# Shaping a nanobody against translation initiation factor IF-3

The target was translation initiation factor IF-3 from the Parcubacteria group, or possibly one domain of it. The site combined helix and strand surfaces with neighboring loops.

Target sequence: MLDLVEISPKAVPPVCKIMDFGKFQYQKSKEERQNKSKQKKFETKGIRLSVRTDEHDLNFKKDQTEKFLTKGNKVKIEIILKGREKAHGDLARQNLIEFVKSISVPNKIEQEIKRFPGGFNIIITSQ

Starting nanobody: QVQLQESGGGLVQAGGSLRLSCAASGQTSSINSMGWFRQAPGKEREFVALIVLSGGKTYYADSVQGRFTISRDNAETTVYLQMNSLKPEDTAVYYCAAELKPTSDSIRREYYWGQGTQVTVSS

Predicted starting complex, target first:
Amino acid sequence: MLDLVEISPKAVPPVCKIMDFGKFQYQKSKEERQNKSKQKKFETKGIRLSVRTDEHDLNFKKDQTEKFLTKGNKVKIEIILKGREKAHGDLARQNLIEFVKSISVPNKIEQEIKRFPGGFNIIITSQ
Amino acid sequence: QVQLQESGGGLVQAGGSLRLSCAASGQTSSINSMGWFRQAPGKEREFVALIVLSGGKTYYADSVQGRFTISRDNAETTVYLQMNSLKPEDTAVYYCAAELKPTSDSIRREYYWGQGTQVTVSS
């Protein structure tokens, strides 16, 4: 009887145990979601272009993008406009399109081409 | 407009080998690349290997690099996946996929998929 009385008033054991079970289920569910996320997705990787990026550097960035995609990463590809280049938004947008079309590794669009003050970007992910 | 027929799946012991085939039919001139994906129970589909039909450039997932080889038959639009040194972790349904050539300025990719063939690697 002494153990029962001590458990009841000190720990509020029925409430504490109920809350402990609920917290346990919540934490177990949270851990499963976190583990799944870590096992199945990597961080979004960044690739940066300019309207003046030459063919050699474009091929290097293409290869980098393809490596990220084969590993299951998402890739954010940005084309940056600086200074007077900002008058050439149509060219920049088209260059971004051509870069994405050149990617040989299976991919799909996570985020459509989007204008921002510094240029255009797109996010692609593995198929 | 494109149909893919897979074959070669089955049960194999760890360390063994299998060869998968995927034959494309229909409007095969519209195909840019062909490859393989796999899906194990309870997991998301994942990339395995790809071959670009013009030029023959190949790509592999890190998990299969050095063990799997993708190739093609030039006379027919058929690709093969030679799978060596198989591990229980390679157990999955393997899907053939064909990517179509872009038809306009669209950056969206279109794919045709096979029905899948089961590969089971026992320990």
């Amino acid at each position: 009887m002494l153990d029962l009385v001590e458990i009841s008033p000190k720990a509020v054991p029925p409430v504490c145990k109920i809350m402990d079970f609920g917290k346990f289920q919540y934490q177990k569910s949270k851990e499963e979601r976190q583990n799944k996320s870590k096992q199945k997705k990597f961080e979004t990787k960044g690739i940066r272009l300019s309207v003046r990026t030459d063919e050699h550097d474009l091929n290097f960035k293409k290869d980098q993008t393809e490596k990220f995609l084969t590993k299951g990463n998402k890739v954010k590809i940005e084309i940056i406009l600086k200074g007077r280049e900002k008058a050439h938004g149509d060219l920049a947008r088209q260059n971004l399109i051509e870069f994405v079309k050149s990617i040989s590794v299976p991919n799909k669009i996570e985020q459509e081409i989007k204008r921002f003050p510094g240029g255009f970007n797109i996010i692609i992910t593995s198929q | 407009q494109v149909q893919l027929q897979e074959s070669g799946g089955g049960l194999v012991q760890a360390g063994g080998s299998l060869r998968l085939s995927c034959a494309a039919s229909g409007q095969t001139s519209s195909i840019n690349s062909m490859g393989w994906f796999r899906q194990a129970p309870g997991k998301e589909r994942e990339f395995v290997a790809l071959i670009v039909l013009s030029g023959g450039k190949t790509y592999y997932a890190d998990s299969v690099q050095g063990r799997f080889t993708i190739s093609r038959d030039n006379a027919e639009t058929t690709v093969y996946l030679q799978m060596n040194s198989l591990k229980p972790e390679d157990t999955a349904v393997y899907y053939c996929a064909a990517e179509l050539k872009p038809t306009s300025d669209s950056i969206r990719r279109e794919y045709y998929w096979g029905q899948g063939t089961q590969v089971t690697v026992s320990s």

Both chains were numbered sequentially, without an antibody scheme. The site included the target's helical stretches Asp63 to Lys71 and Ile97 to Lys101, the loop from Ile103 to Pro106, and Ile109, Glu112 and Gln127.

All structures, and the effect of every mutation, were computed rather than measured. Each trial was made from, and compared with, the best design so far, called the parent sequence.

## 1. Position 50

Isoleucine in place of Leu50, in the binder's CDR2, ranked about level with the parent sequence. Both side chains rested against the target's Pro106, so moving the branch point apparently mattered little. Leucine stayed.

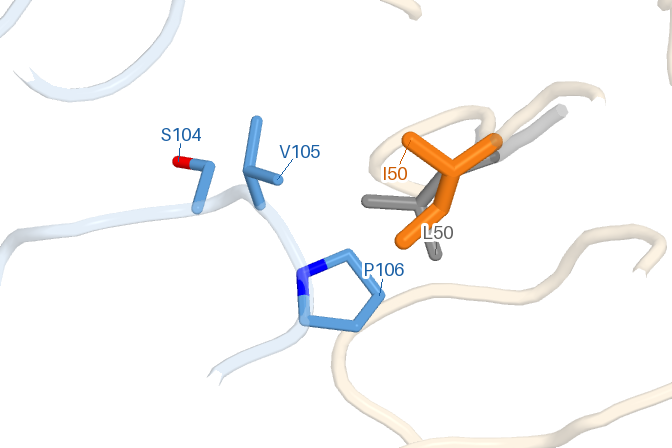
Isoleucine (orange) in place of Leu50 (gray), with target residues Ser104, Val105 and Pro106 in blue. The close-ups each come from a single predicted structure, whose polar contacts are dashed; the text goes by what most predictions agree on, which may be fewer bonds.

## 2. Position 102

Aspartate in place of Pro102, in CDR3, underperformed in silico and was dropped. The proline had no steady target contact, and the aspartate only grazed the target's Lys101. Meanwhile, binder Arg108 lost its packing against target Ile109. Proline restricts the backbone, so it may have helped hold the loop in shape.

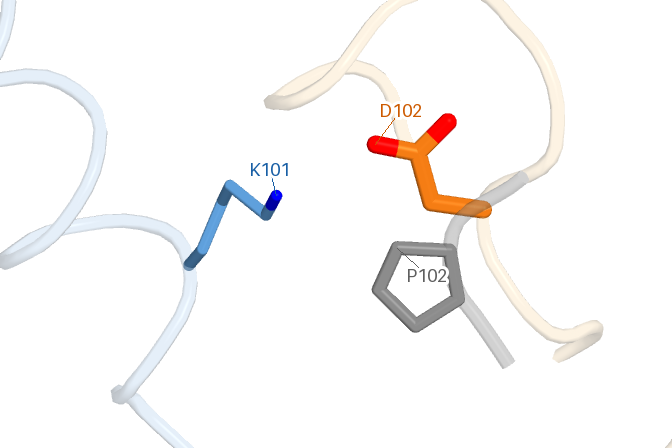
Aspartate in place of Pro102, near target Lys101.

## 3. Position 105

Arginine in place of Asp105, in CDR3, scored below the parent sequence. The aspartate had lightly touched target Ile97 and Lys101, whereas arginine found no steady partner and the binder shifted. A positive charge near that lysine may have been unwelcome. Aspartate remained.

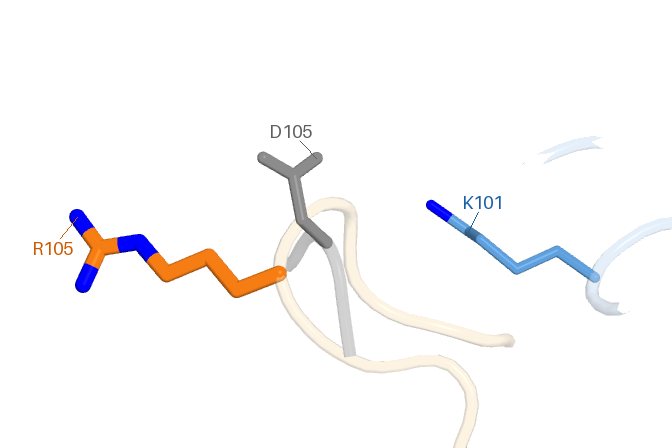
Arginine in place of Asp105, with target Lys101.

## 4. Position 109

Leucine in place of Arg109, in CDR3, was strongly disfavored by the calculation and was discarded. The arginine had hydrogen-bonded to the target backbone at Val100, Lys101 and Ile103. With leucine, the binder could not be placed reliably. The end of a helix often exposes carbonyl oxygens, and leucine's inability to donate side-chain hydrogen bonds to them was a likely cause.

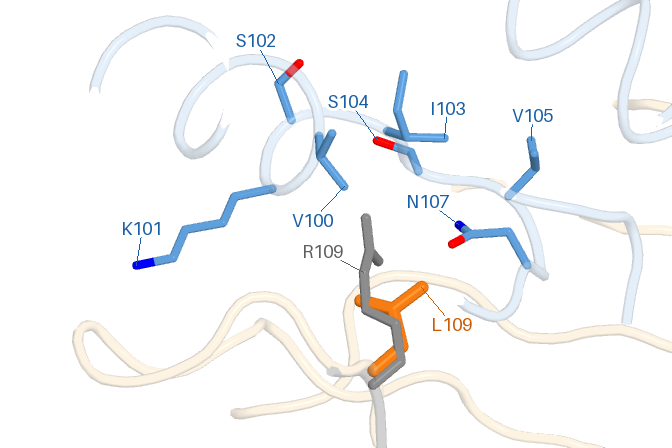
Leucine in place of Arg109, with target Val100 through Val105 and Asn107.

## 5. Positions 106 and 109

Glutamate in place of Ser106, together with asparagine in place of Arg109, ranked far worse. The serine had only brushed target Lys101, while the arginine had bonded to the target backbone, and the variant had no dependable binding orientation. Asparagine can donate hydrogen bonds but is short and neutral, which might explain the result, although the glutamate could also have contributed. Neither was kept.

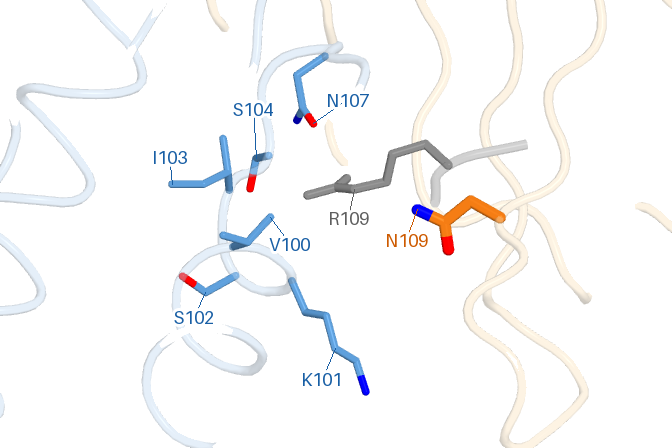
Asparagine in place of Arg109, laid onto the earlier design's pose, with target Val100 through Ser104 and Asn107.

## 6. Position 111

Leucine in place of Tyr111, in CDR3, outperformed the parent sequence in silico and was carried forward. Leucine kept the packing against target Pro106 and Gln127 but gave up a hydrogen bond to the backbone of target Asn107. The binder shifted, bringing its Glu99 against Pro106 and letting its Thr103 backbone bond to target Lys101. The smaller side chain may have allowed a better overall fit.

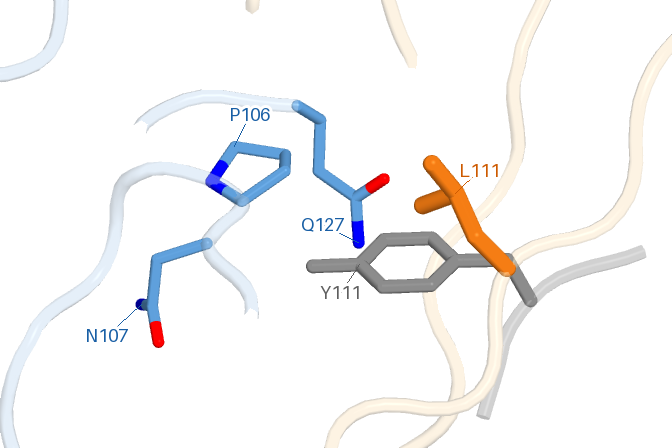
Leucine in place of Tyr111, beside target Pro106, Asn107 and Gln127.

## 7. Position 109

With lysine in place of Arg109, the design was expected to be a stronger binder and became the parent sequence. Lysine retained the bonds to the target backbone at Lys101 and Ile103 and packed against Lys101, while losing arginine's contacts with target Val100 and Asn107. The pose moved, and binder Ile107 came away from Lys101. A long, positive donor evidently suited the site, but the contacts did not explain lysine's advantage.

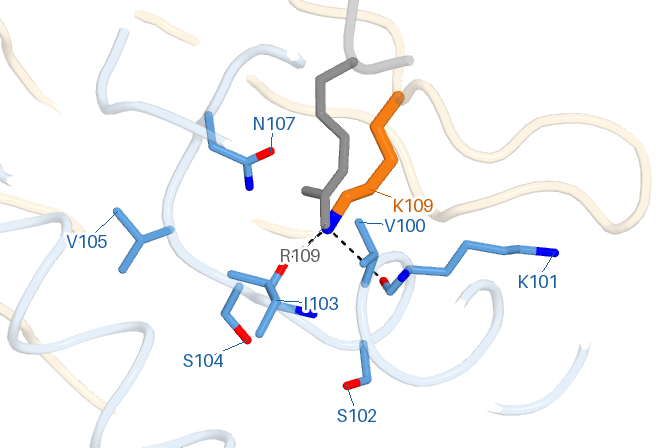
Lysine in place of Arg109, with target Val100 through Val105 and Asn107.

## 8. Position 106

Phenylalanine in place of Ser106, in CDR3, was disfavored by the calculation. Like serine, it made only glancing contact with target Lys101. The large ring gained no real packing, though the contacts gave no clear reason for the decline. Serine was retained.

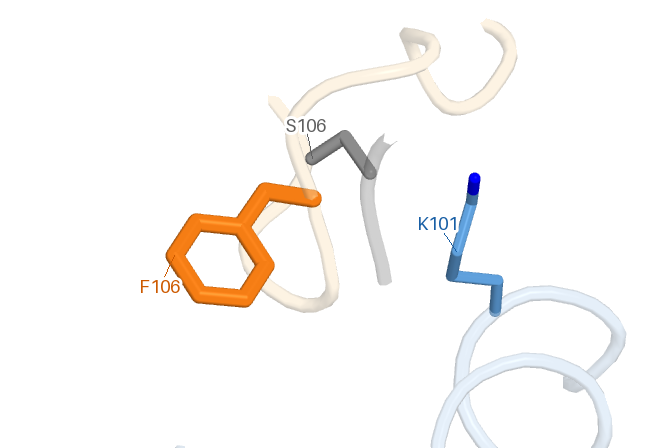
Phenylalanine in place of Ser106, near target Lys101.

## 9. Position 99

Leucine in place of Glu99, in CDR3, scored above the parent sequence and was adopted. Glutamate had packed only against target Pro106, whereas leucine lay along Ser104, Val105 and Pro106. As the binder repositioned, its Asn32 and Ser33 formed hydrogen bonds with target Ser104, and its Val52 packed there too. Binder Phe37 and Ile107 lost contact with target Gln127 and Val100, respectively. Removing a charge probably helped the binder settle over this largely nonpolar loop.

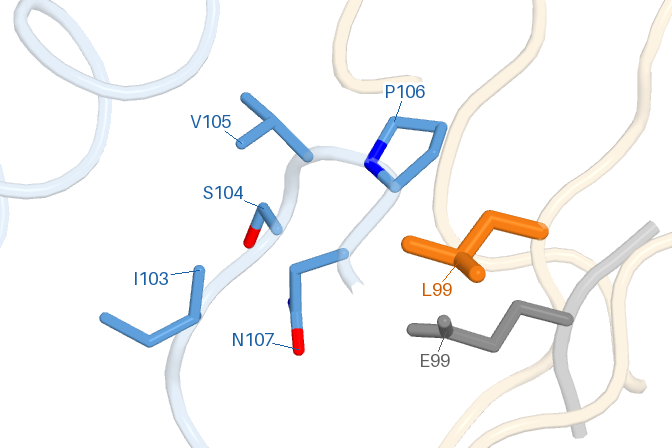
Leucine in place of Glu99, with target Ile103 through Asn107.

## 10. Position 105

Asparagine in place of Asp105 left the ranking essentially unchanged. Neither residue had a steady target contact in this background, so the negative charge seemed dispensable here, even though reversing it had been costly earlier. The parent sequence kept aspartate.

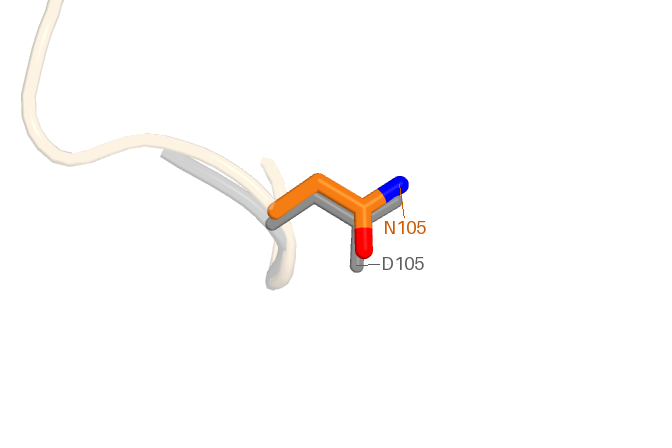
Asparagine in place of Asp105, with the old binder laid onto the new pose and no target residue close enough to draw.

## 11. Position 32

Glutamine in place of Asn32, in CDR1, scored about the same and was not kept. It preserved the hydrogen bond to target Ser104 and added packing there, while binder Lys109 lost a bond to the backbone of target Val100, which it had by then acquired. The gain and loss may have offset each other.

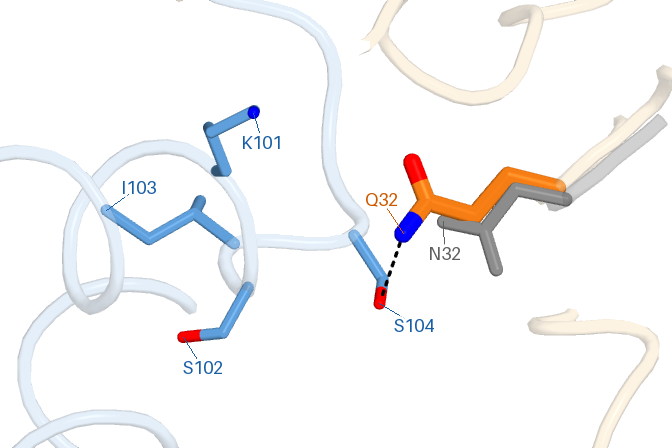
Glutamine in place of Asn32, with target Lys101 through Ser104.

## 12. Position 109

Arginine in place of Lys109, a reversion, was neither favored nor disfavored. Lysine had bonded to the target backbone at Val100 and Lys101, and arginine did so at Lys101 and Ile103. Binder Ile107 traded its packing against Lys101 for Val100. Lysine stayed, but its earlier advantage appeared to depend on the surrounding sequence.

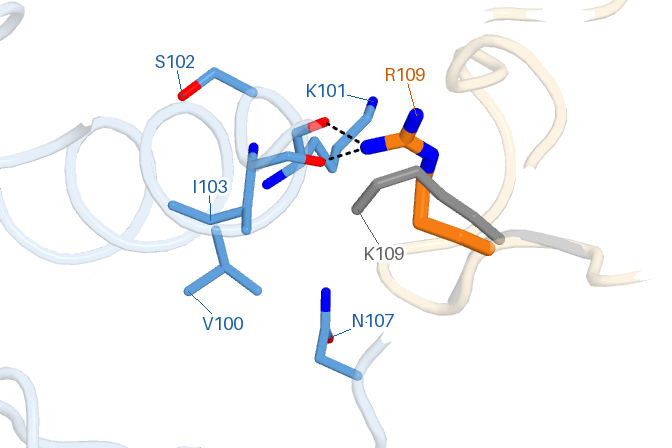
Arginine in place of Lys109, with target Val100 through Ile103 and Asn107.

## 13. Positions 32 and 104

Isoleucine in place of Asn32, combined with aspartate in place of the binder's Ser104, ranked better, and both entered the parent sequence. At position 32, packing replaced a hydrogen bond to target Ser104. Binder position 104 went from skimming target Lys101 to having no steady contact.

Next door, binder Asp105 gained a salt bridge and a backbone hydrogen bond to that lysine, which binder Pro102 and Thr103 released. Binder Ile107 regained target Val100, and binder Phe37 left target Pro106. Either the new packing or the rearrangement around Lys101 could have helped, but neither mutation was tested alone.

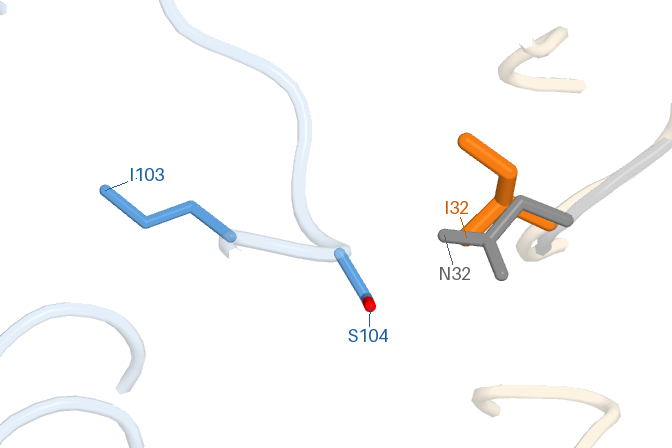
Isoleucine in place of Asn32, beside target Ile103 and Ser104.

## 14. Position 59

Phenylalanine in place of Tyr59, in CDR2, performed on a par with the parent sequence in silico. The hydrogen bond to target Glu66 disappeared, but the ring still lay against target Glu66, Lys67, Thr70 and Val105. That suggested the ring mattered more than its hydroxyl. Tyrosine remained.

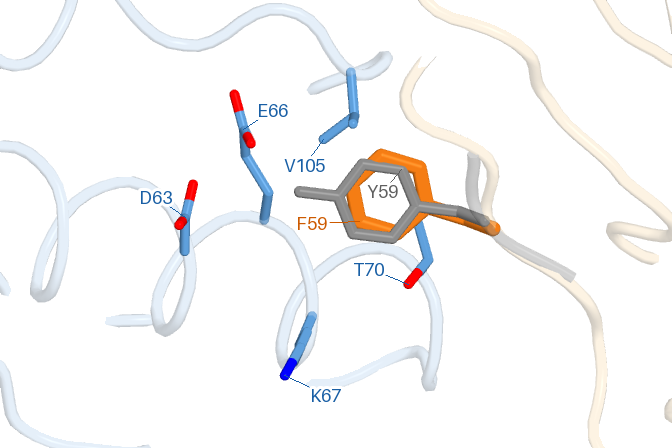
Phenylalanine in place of Tyr59, with target Asp63, Glu66, Lys67, Thr70 and Val105.

## 15. Positions 109 and 111

With arginine in place of Lys109 and tyrosine in place of Leu111, the design was expected to be a much weaker binder and was set aside. Lysine had reached the target backbone at Val100, Lys101 and Ile103, but arginine reached only Ile103. Tyrosine kept leucine's packing partners and restored the bond to target Asn107.

In the shifted pose, binder Phe37 and Pro102 gained packing, but binder Leu99 left target Pro106 and binder Asp105 lost its hold on target Lys101. Arginine alone had been neutral in trial 12, which cast suspicion on tyrosine, although this pair could not settle the matter.

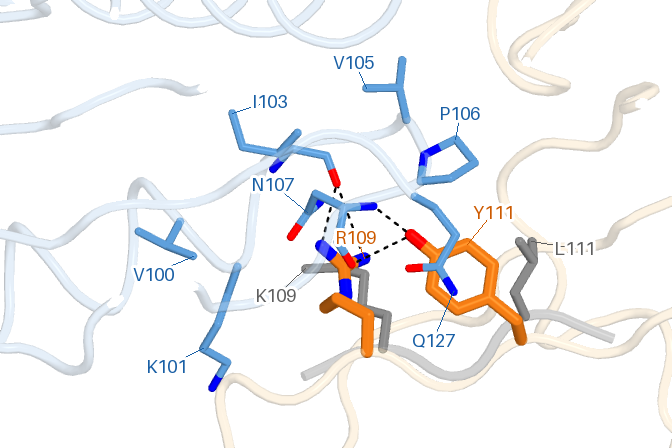
Tyrosine in place of Leu111 and arginine in place of Lys109, with target residues including Lys101, Ile103, Pro106, Asn107 and Gln127.

## 16. Position 108

Histidine in place of Arg108, in CDR3, made no appreciable difference to the ranking. It still packed against target Ile109, and a hydrogen bond replaced the salt bridge to target Glu112. Elsewhere, binder Phe37 regained target Pro106 and binder Ile107 lost target Lys101. A full positive charge seemed unnecessary here, though arginine stayed.

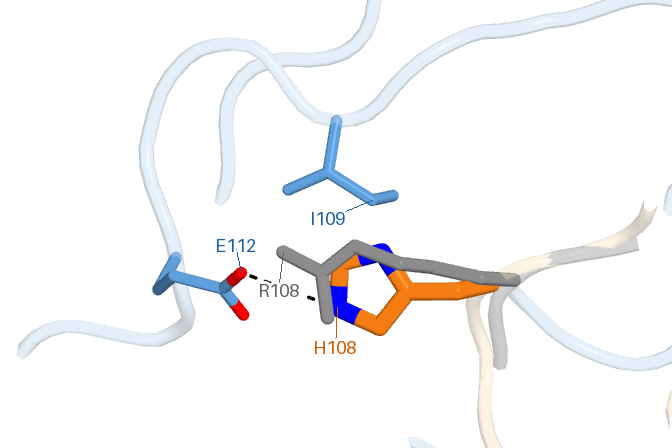
Histidine in place of Arg108, beside target Ile109 and Glu112.

## 17. Position 50

Isoleucine in place of Leu50, now in the updated parent sequence, again scored about level. Both isomers contacted target Val105 and Pro106, and binder Phe37 picked up packing against Pro106. Either hydrophobic shape appeared adequate, and leucine was retained.

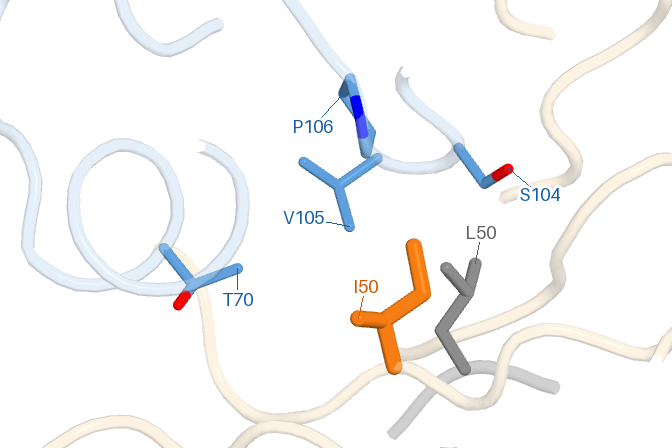
Isoleucine in place of Leu50, with target Thr70, Ser104, Val105 and Pro106.

## 18. Position 111

Tyrosine in place of Leu111, this time alone, scored far below the parent sequence, so leucine stayed. Both residues packed against target Pro106 and Gln127, and tyrosine added its bond to the target's Asn107 backbone. Binder Phe37 gained contact with Pro106, but binder Asp105 lost its backbone hydrogen bond to target Lys101. Tyrosine was thus sufficient for a large drop, perhaps because its bulk disturbed the seating of CDR3.

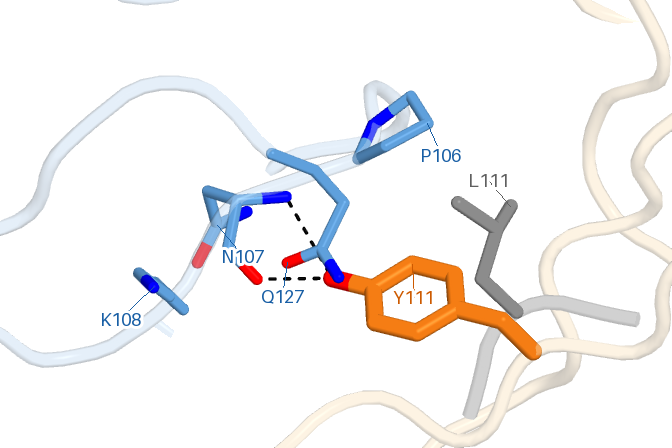
Tyrosine in place of Leu111, with target Pro106, Asn107, Lys108 and Gln127.

## The final design and what the predictions favored

The best design came from trial 13. It ranked far better than the start and had a confidently predicted interface. It carried isoleucine in place of Asn32, leucine in place of Glu99, aspartate in place of Ser104, lysine in place of Arg109 and leucine in place of Tyr111.

Final nanobody: QVQLQESGGGLVQAGGSLRLSCAASGQTSSIISMGWFRQAPGKEREFVALIVLSGGKTYYADSVQGRFTISRDNAETTVYLQMNSLKPEDTAVYYCAALLKPTDDSIRKELYWGQGTQVTVSS

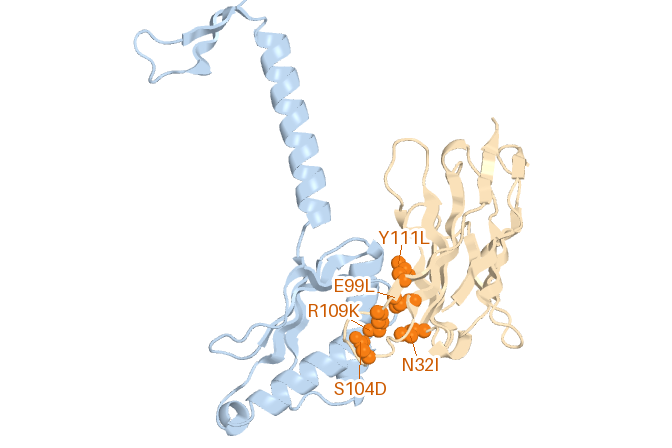
The final complex, with the target in pale blue, the binder in pale orange and the side chains changed from the start as orange spheres.

The predictions favored aliphatic side chains around the target's Ser104, Val105 and Pro106. Binder Ile32, Leu50, Val52, Leu99 and Leu111 supplied that cover, with the clearest evidence for the leucines at 99 and 111. They also favored a long, positive hydrogen-bond donor at binder position 109, lysine or arginine, facing the target backbone from Val100 to Ile103.

Around that core, an aromatic ring at binder position 59 lay against a target helix, with or without its hydroxyl, and either arginine or histidine at 108 served target Ile109 and Glu112. Binder Ile107 covered a largely hydrophobic patch, while binder Lys57, Asp62 and Asp105 paired with target Asp63, Lys71 and Lys101, although no trial isolated the value of those contacts.

The changes to avoid in the binder, according to the predictions, were leucine at 109, tyrosine at 111 and glutamate at 99. Aspartate at 102, arginine at 105 and phenylalanine at 106 were also disfavored, despite making little contact. Against this target, the computed fit of the whole CDR3 loop appeared to matter more than an extra hydrogen bond.